# Side-chain swaps in a nanobody modelled against a helix-turn-helix protein

The target is a helix-turn-helix protein from Bacteroidota.

Target sequence, possibly a single domain: MTNKKQINRLKIVLVEQNRTNKWLAEQLGKNITTVSRWCTNETQPAIETMIEIAGILKVDVRELLVSTKQENK

Starting nanobody, numbered sequentially along the chain: QVQLQESGGGLVQAGGSLRLSCAASAAILSSNDMGWYRQAPGKERAAAAAAFPGGLRYAADSVKGRFTISRDNAKNTVYLQMNSLKPEDTAVYYCAALDDYGGGFDYWGQGTQVTVSS

Folding the sequences together gives this model.
């Protein structure tokens, strides 16, 4: 298997903002391993944590998730 | 000691194409963010395209649809295919292997100049 299922876009948003997993871990007071597992989509942050992350990154929390919106109505 | 070796840069006319290559060890390729960063004069170095563990890929908005990052594991090489080049793509391009997962080492190539003339 070459790909994990992508659920969150955290790594994309971090790279767009020229930030590292380590930087975010420091902002949250968490271990870099925890943030790294989110970024590989091995685990997902709790919703409350996603809101906190969105505030730190100054983005809408919806940008941290892969869109589930369908354009077929 | 050179851990990453870039090749393929040079001068090209606008609208042209180049393919950059980055040779690395299998260990570096398997455990790191692999990417192409670029720095134009007077600007910050920024990611142009990257491939992450787990298969996720990134391309900056300014290069989407034109640049493609790919990997050949048999050759331990990461490529950046750059199509429809524009003068604003002129920069030094760096191959990077960044360990953002466990506190290991970051590796950077020496950089290769890409110049796009109008």
């Amino acid at each position: 298997m070459t790909n994990k299922k992508q659920i969150n876009r955290l790594k994309i948003v971090l790279v767009e903002q020229n930030r590292t997993n380590k930087w975010l871990a420091e902002q949250l007071g968490k271990n870099i391993t925890t943030v790294s597992r989110w970024c590989t989509n091995e685990t997902q942050p709790a919703i409350e944590t996603m809101i906190e992350i969105a505030g730190i990154l100054k983005v809408d929390v919806r940008e941290l998730l892969v869109s589930t919106k369908q354009e077929n109505k | 000691q050179v851990q990453l070796q870039e090749s393929g840069g040079g001068l090209v006319q606008a609208g042209g194409s180049l393919r950059l290559s980055c040779a690395a060890s299998a260990a570096i390729l398997s455990s790191n963010d692999m990417g192409w960063y670029r720095q134009a004069p007077g600007k910050e170095r920024a990611a142009a395209a990257a491939a992450f563990p787990g298969g996720l890929r990134y391309a900056a908005d300014s290069v989407k649809g034109r640049f493609t990052i790919s990997r050949d594991n048999a050759k331990n090489t990461v490529y950046l295919q750059m199509n429809s080049l524009k003068p604003e793509d002129t920069a030094v391009y760096y191959c990077a292997a960044l360990d953002d997962y466990g506190g290991g080492f970051d590796y950077w190539g020496q950089g290769t100049q890409v110049t796009v003339s109008s």

All structures and binding changes below are computed predictions, and none has been measured.

1. G54N+G55K+R57G is predicted to leave the binder binding the target less tightly. The swaps give two CDR2 glycines side chains and remove the one at position 57, which may change how the loop bends. Neither the variant nor the starting design settles into a reliable pose, so no contact explains the decline.

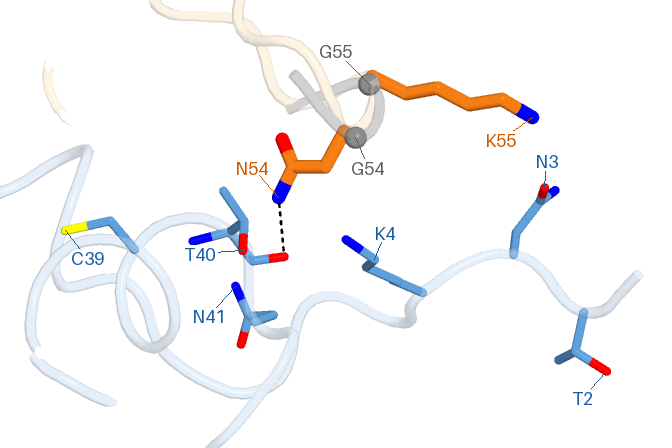
G54N and G55K near target Asn3, Lys4 and Thr40, with old side chains gray, new ones orange and target residues blue. Only one of the repeated predictions is pictured each time, with dashes for its possible hydrogen bonds; the discussion ignores those that don't recur across predictions.

2. After F52W+G54K+G55I, the predicted affinity for the target is lower. All three swaps add bulk to CDR2, and the lysine brings positive charge to a target already rich in lysines. Either could be unfavorable, but the pose again remains uncertain, and the starting design stays the parent.

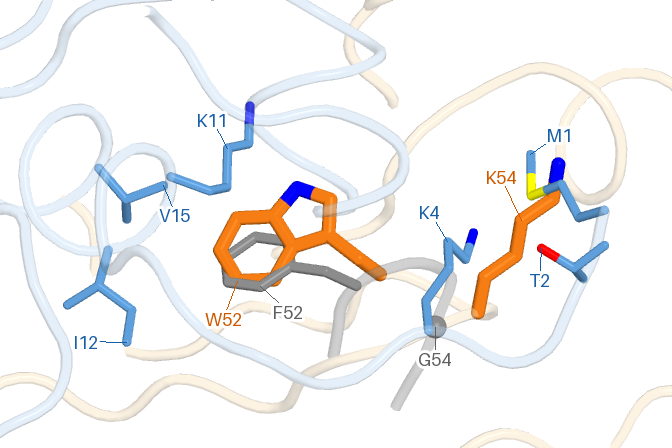
F52W and G54K with target Lys4, Lys11, Ile12 and Val15.

3. G54S+L56S+D100T leaves the binder's modelled hold on the target about as it was. A pose does emerge, in which Ser56 of CDR2 hydrogen-bonds to target Gln6 and Ser54 grazes the same residue, while Thr100 of CDR3 finds no lasting partner. This small polar foothold brings no clear gain, and the swaps are dropped.

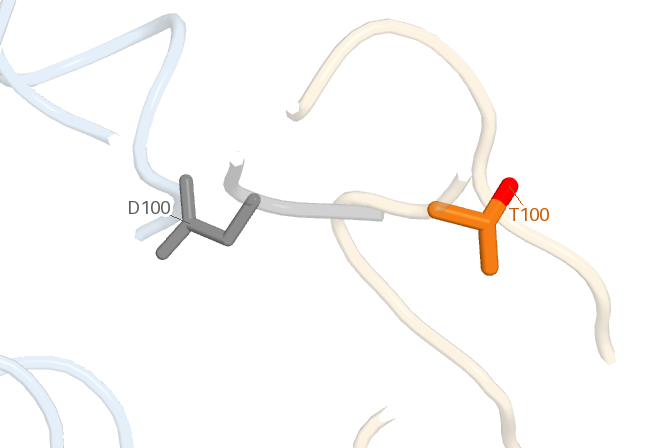
D100T, with the old binder laid onto the new pose and no target residue near enough to draw.

4. For G54I+G55V, the computed verdict is that binding worsens. Two CDR2 glycines become branched hydrophobic residues, which allow far fewer backbone conformations. The loop may need that freedom, although there is no dependable pose before or after to test the idea.

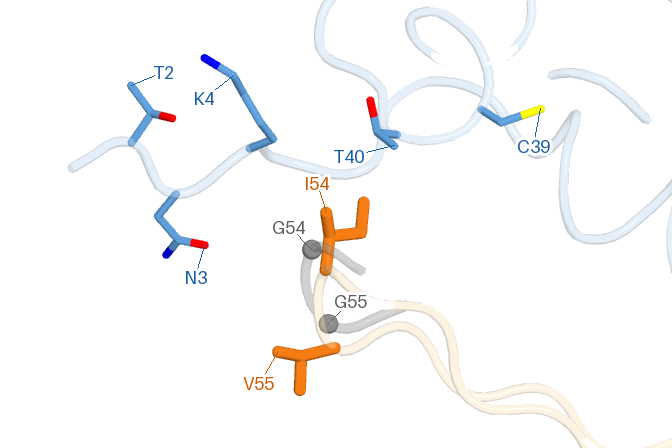
G54I and G55V beside target Thr2, Asn3, Lys4, Cys39 and Thr40.

5. After N32Y+L56Q+Y58F, the binder is predicted to bind far more tightly. Where the parent has no settled pose, CDR2 now makes defined contacts. Gln56 hydrogen-bonds to target Gln6 and the backbone of Asn8, and packs against Gln6 and Ile12. Glutamine suits such a junction of loop and helix, offering a stem for packing and an amide tip for bonding. Phe58 lies against helical Val15 and Glu16, while Tyr32 of CDR1 makes no consistent contact. The three swaps are carried forward, their separate shares unknown.

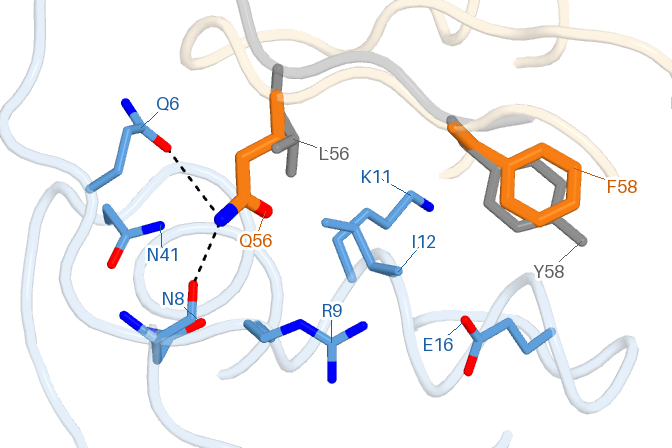
L56Q and Y58F among target Gln6, Asn8, Ile12 and Glu16.

6. With F52D+F58N, the binder is expected to bind much less tightly. In the parent, Phe52 rests on target Lys11 and Val15, and Phe58 on Val15 and Glu16. Replacing both CDR2 rings with short polar groups leaves no reliable pose. This helix face seems to need nonpolar cover, and an aspartate that might pair with Lys11 does not compensate.

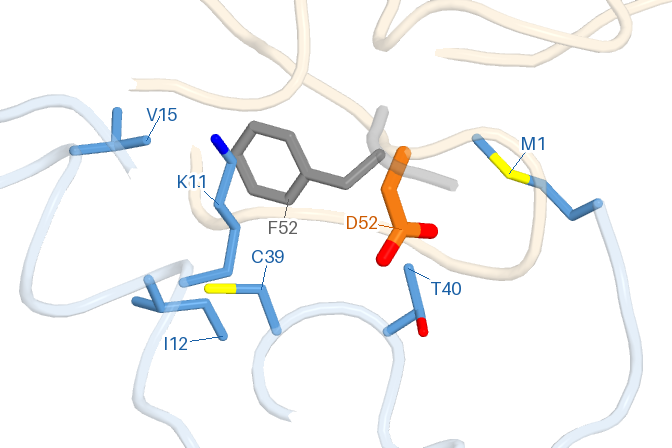
F52D near target Lys11, Ile12 and Val15, with the variant laid onto the earlier design's pose.

7. F58Y+G104D is predicted to leave the binder binding more tightly. The restored Tyr58 packs against target Val15 and Glu16 just as phenylalanine does, and Asp104 of CDR3, like the glycine before it, has no stable contact. A negative charge could suit this basic target, but the contacts do not explain the gain. This design becomes the parent.

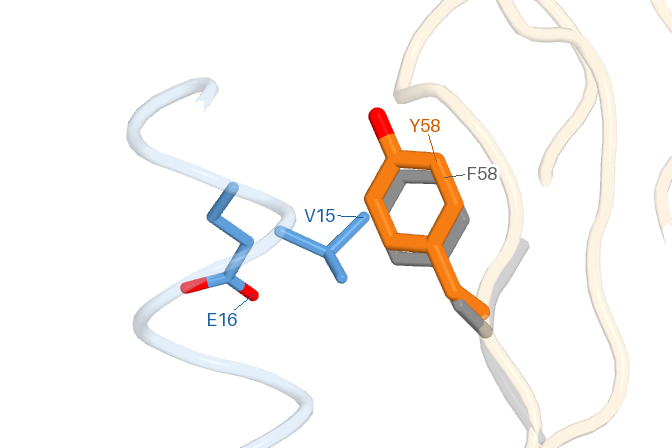
F58Y beside target Val15 and Glu16.

8. After D33W+G54T+Q56F, the computed affinity is much lower. The parent has polar links at all three positions: Asp33 of CDR1 forms a salt bridge with target Lys11, the Gly54 backbone bonds to Gln6, and Gln56 bonds to Gln6 and the Asn8 backbone. Tryptophan cannot supply the charge, nor phenylalanine the hydrogen bonds, and the variant has no trustworthy pose. Which loss matters most is unresolved.

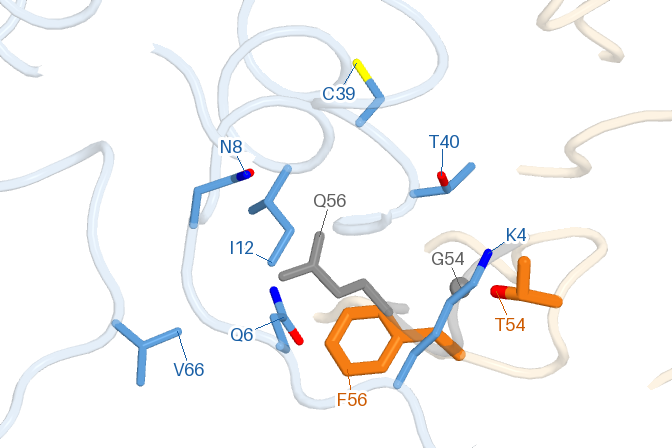
Q56F and G54T with target Lys4, Gln6, Asn8 and Ile12.

9. F52L+P53A+L98N tightens the predicted hold on the target, and the pose shifts. Leu52 packs against target Lys11 and Ile12, where phenylalanine covers Lys11 and Val15. Ala53 gives up the proline's faint touch on Cys39 and Thr40, and CDR3 position 98 stays out of contact. Binder Ser30 now meets target Met1, and framework Glu44 and the Arg45 backbone hydrogen-bond to Asn18. The salt bridges from Asp33 and Asp100 to Lys11 disappear, as does the Gly54 bond to Gln6. The new seating apparently outweighs these losses, and all three swaps are kept.

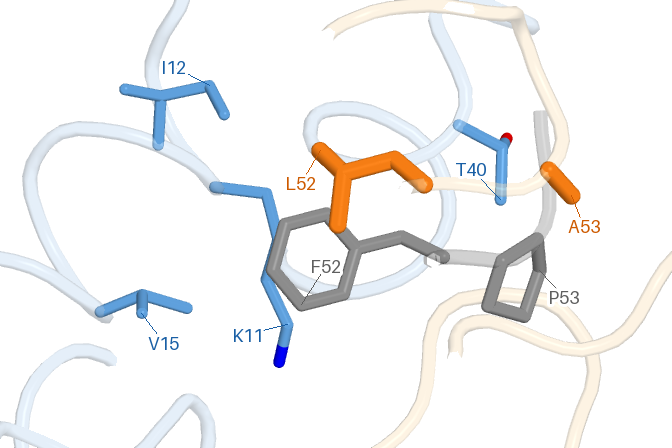
F52L and P53A with target Lys11, Ile12, Val15 and Thr40.

10. For Q56L+Y101A, the modelled verdict is that binding worsens sharply. Leu56 still packs against target Gln6 and Ile12, but it loses the glutamine's contact with Arg9 and its bonds to Gln6 and the Asn8 backbone. In CDR3, Tyr101 only brushes Ser36 and Thr40, and alanine still brushes Thr40. The Ser30 contact with Met1 and a salt bridge from binder Asp104 to Lys11 also go. The missing amide is the likelier cause, though it is not tested alone.

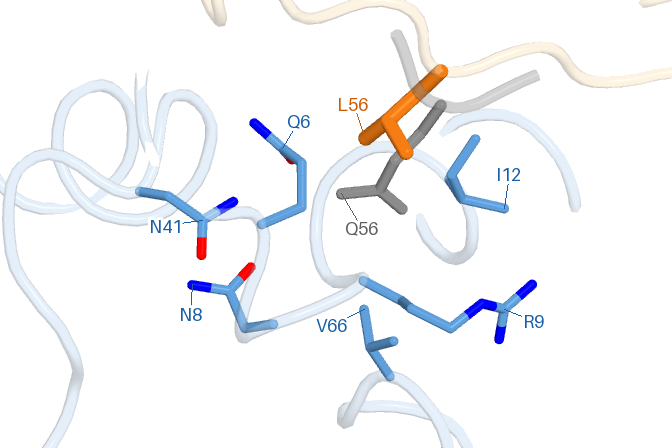
Q56L among target Gln6, Asn8, Arg9 and Ile12.

11. After G54N+R57I, the binder is predicted to bind more tightly. Gly54 only grazes target Gln6, whereas Asn54 packs against Lys4, hydrogen-bonds to the Lys5 backbone and bonds through its own backbone to Gln6. A short amide is a natural partner for the exposed main chain of a loop. Ile57, like the arginine, just skims Ile12. Binder Ser30 loses its packing on Met1 and Gln56 its bond to Gln6, yet the pair is carried forward. G54N also appears in design 1, so its value may depend on the surrounding residues.

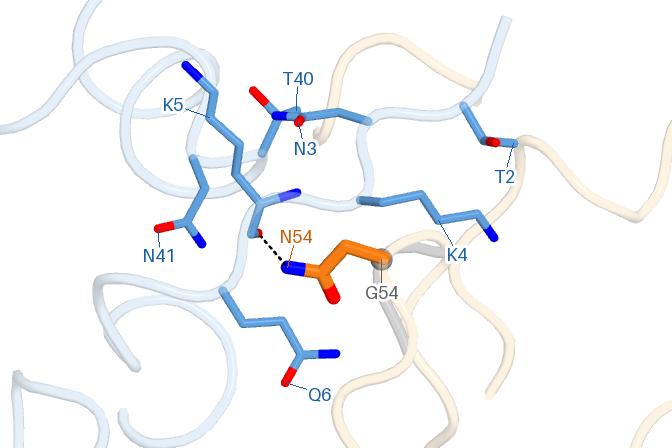
G54N beside target Lys4, Lys5 and Gln6.

12. With S31Y+D33G, the binder is expected to bind less tightly. These CDR1 positions are peripheral in the parent, with Ser31 brushing target Met1 and Thr2, and Asp33 brushing Lys11. Neither replacement keeps a regular contact. Removing an acid near Lys11 or loosening the loop could be responsible, but such faint contacts explain little.

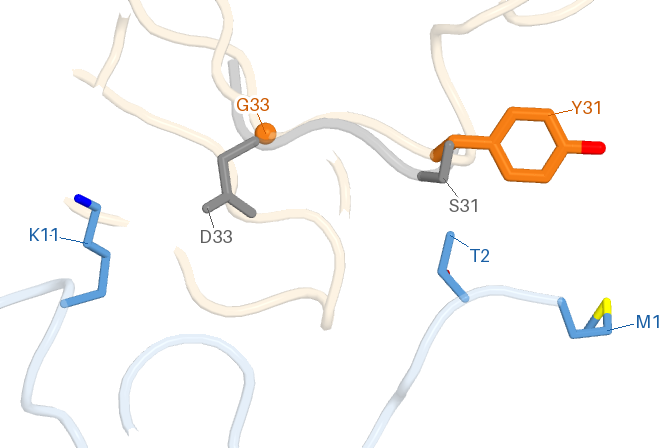
S31Y and D33G near target Met1, Thr2 and Lys11.

13. I57R+Y58F+N98D is predicted to leave the binder binding less tightly. The contacts scarcely change: position 57 still skims target Ile12, the ring at 58 still covers Ile12, Val15 and Glu16, and position 98 still grazes Lys11, forming no salt bridge as an aspartate. The cause is therefore unclear, although two of the swaps reverse changes from designs 7 and 11.

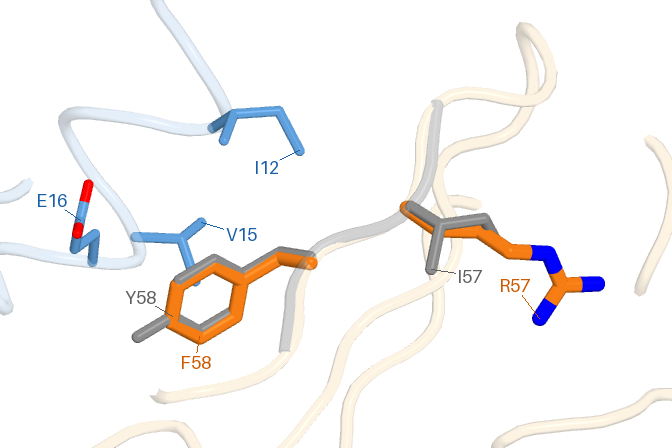
Y58F and I57R with target Ile12, Val15 and Glu16.

14. After G102N+F105L, the predicted affinity is much lower, and the pose moves. In CDR3, the backbone bond from Gly102 to target Asn21 is lost, along with the light touch of Phe105 on Lys11 and Val15 and the backbone bond from Gly103 to Lys11. Binder Asn54 leaves Lys4 and Lys5 for the backbone of Cys39. Binder Asp100 gains a salt bridge to Lys11 and a backbone bond to Asn21, but these do not make up the difference. Changes in CDR3 thus appear able to unseat CDR2.

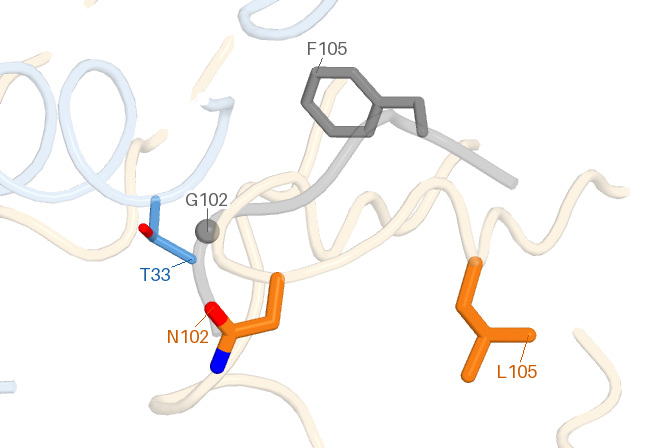
G102N and F105L near target Thr33, with the old binder laid onto the new pose.

15. S31Y+Y101M leaves the computed hold on the target essentially as it was. Tyr31 packs against target Met1, which the serine only brushes, and Met101 grazes Ser36 and Thr40 as the tyrosine does. Both positions seem to lie on a tolerant rim of the interface. The parent is retained.

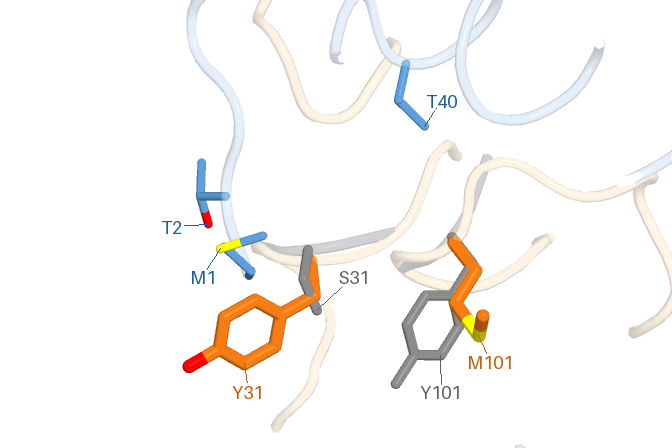
S31Y and Y101M with target Met1, Thr2 and Thr40.

16. For S31I+G102Y, the predicted verdict is that binding holds roughly steady. Ile31 loses the serine's faint contact with target Met1 and Thr2. Tyr102 preserves the backbone bond to Asn21 and adds packing against Ile32, without net benefit. Position 102 can evidently accept a large side chain, so bulk there is unlikely to explain design 14. Neither swap is kept.

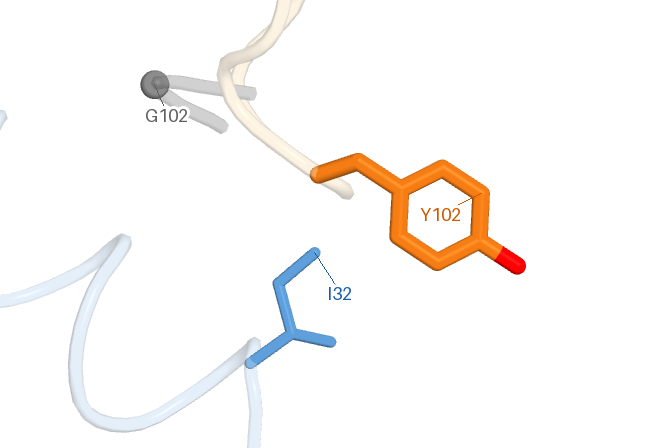
G102Y beside target Ile32, with the old binder laid onto the new pose.

17. After S31Y+F105Y, the binder is predicted to bind far more loosely. Tyr31 makes no lasting contact, and Tyr105 loses the phenylalanine's touch on target Lys11 and Val15. As in design 14, the Gly103 bond to Lys11 breaks and Asn54 moves from Lys4 and Lys5 to the Cys39 backbone. Since S31Y is tolerated in design 15, suspicion falls on position 105. Phenylalanine may support the shape of CDR3 in a way that neither leucine nor tyrosine reproduces.

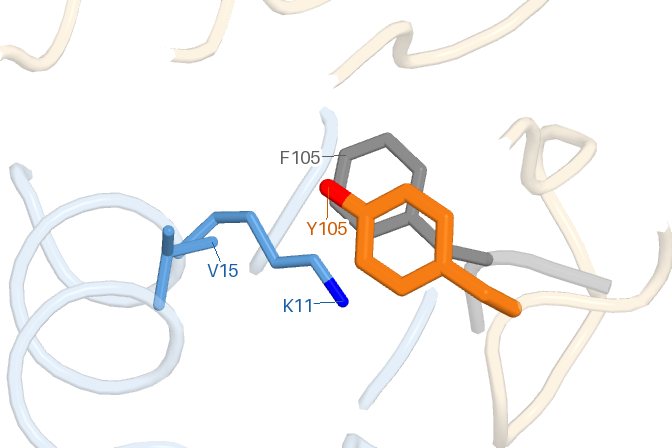
F105Y near target Lys11 and Val15.

18. With N54Q+N98Q, the binder is expected to bind much less tightly. Each swap lengthens an amide side chain by one carbon. Gln98 grazes target Lys11 as before. Gln54 keeps the backbone bond to Gln6, but trades the Lys4 packing and the Lys5 backbone bond for a bond to the Cys39 backbone. The extra length plausibly carries the amide past its better partner.

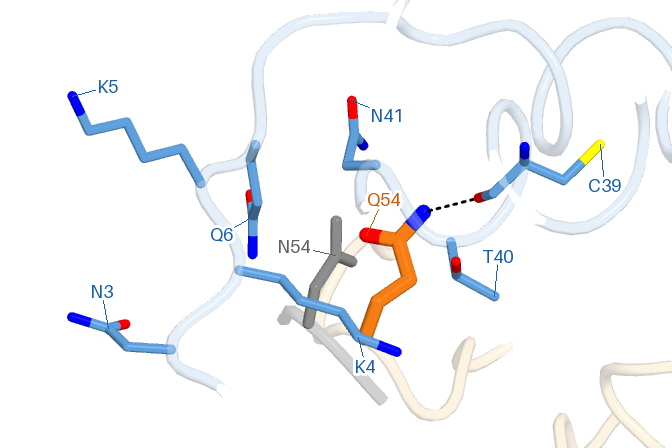
N54Q among target Lys4, Lys5, Gln6 and Cys39.

19. A53V+I57P is predicted to leave the binder binding far less tightly. In the parent, Ala53 merely brushes target Asn3 and Lys4, and Ile57 skims Ile12, yet the variant has no dependable pose. These positions adjoin the bonding residues Asn54 and Gln56, so a branched valine or a rigid proline may distort the loop that presents them.

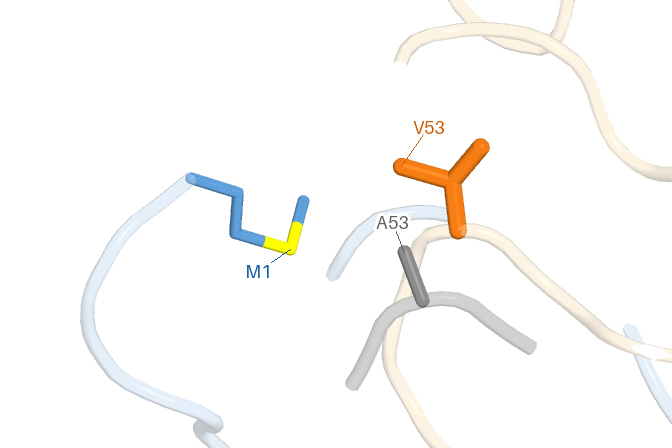
A53V near target Met1.

The best design overall is design 11, which is predicted to bind far more tightly than the start and has a confidently modelled interface. It carries N32Y+F52L+P53A+G54N+L56Q+R57I+L98N+G104D.

Final sequence: QVQLQESGGGLVQAGGSLRLSCAASAAILSSYDMGWYRQAPGKERAAAAAALANGQIYAADSVKGRFTISRDNAKNTVYLQMNSLKPEDTAVYYCAANDDYGGDFDYWGQGTQVTVSS

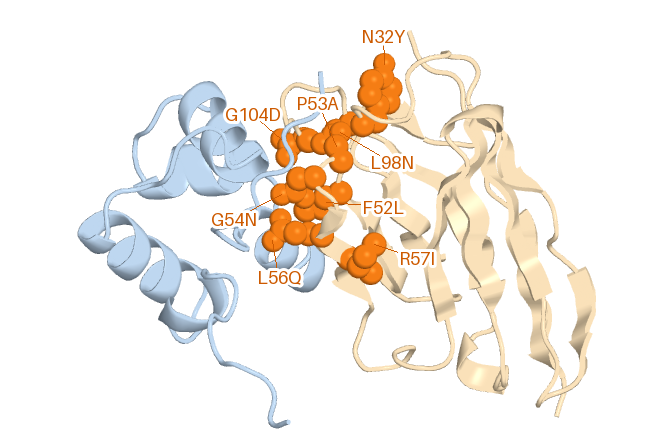
The whole final complex, with the target pale blue, the binder pale orange and side chains that differ from the start as orange spheres.

The predictions favor a binder whose CDR2 pairs polar contacts on the target's N-terminal loop with nonpolar cover on the adjoining helix. For the loop, they favor asparagine at binder position 54, against target Lys4, Lys5 and Gln6, and glutamine at 56, reaching the Asn8 backbone while packing on Gln6 and Ile12. For the helix, they favor a hydrophobic residue such as leucine at 52, against Lys11 and Ile12, and an aromatic ring, preferably tyrosine, at 58, across Ile12, Val15 and Glu16.

CDR3 and the framework complete the modelled interface. The backbones of binder Gly102 and Gly103 bond to target Asn21 and Lys11, respectively. Binder Asp104 packs against Thr20 and Asn21 and bonds to the backbones of Asn21 and Lys22, while framework Glu44 and the Arg45 backbone engage Asn18. Binder Phe105 appears worth preserving despite its slight contact, whereas positions 31, 101 and 102 accept some substitutions without gain.

The predictions disfavor short polar residues at 52 and 58 together, a longer or hydrophobic side chain at 54, a hydrophobic one at 56, and leucine or tyrosine at 105. Designs that replace Gly55 or Asp33, or combine valine at 53 with proline at 57, also fare worse. Because every swap is made alongside others, these preferences remain inferences from combinations.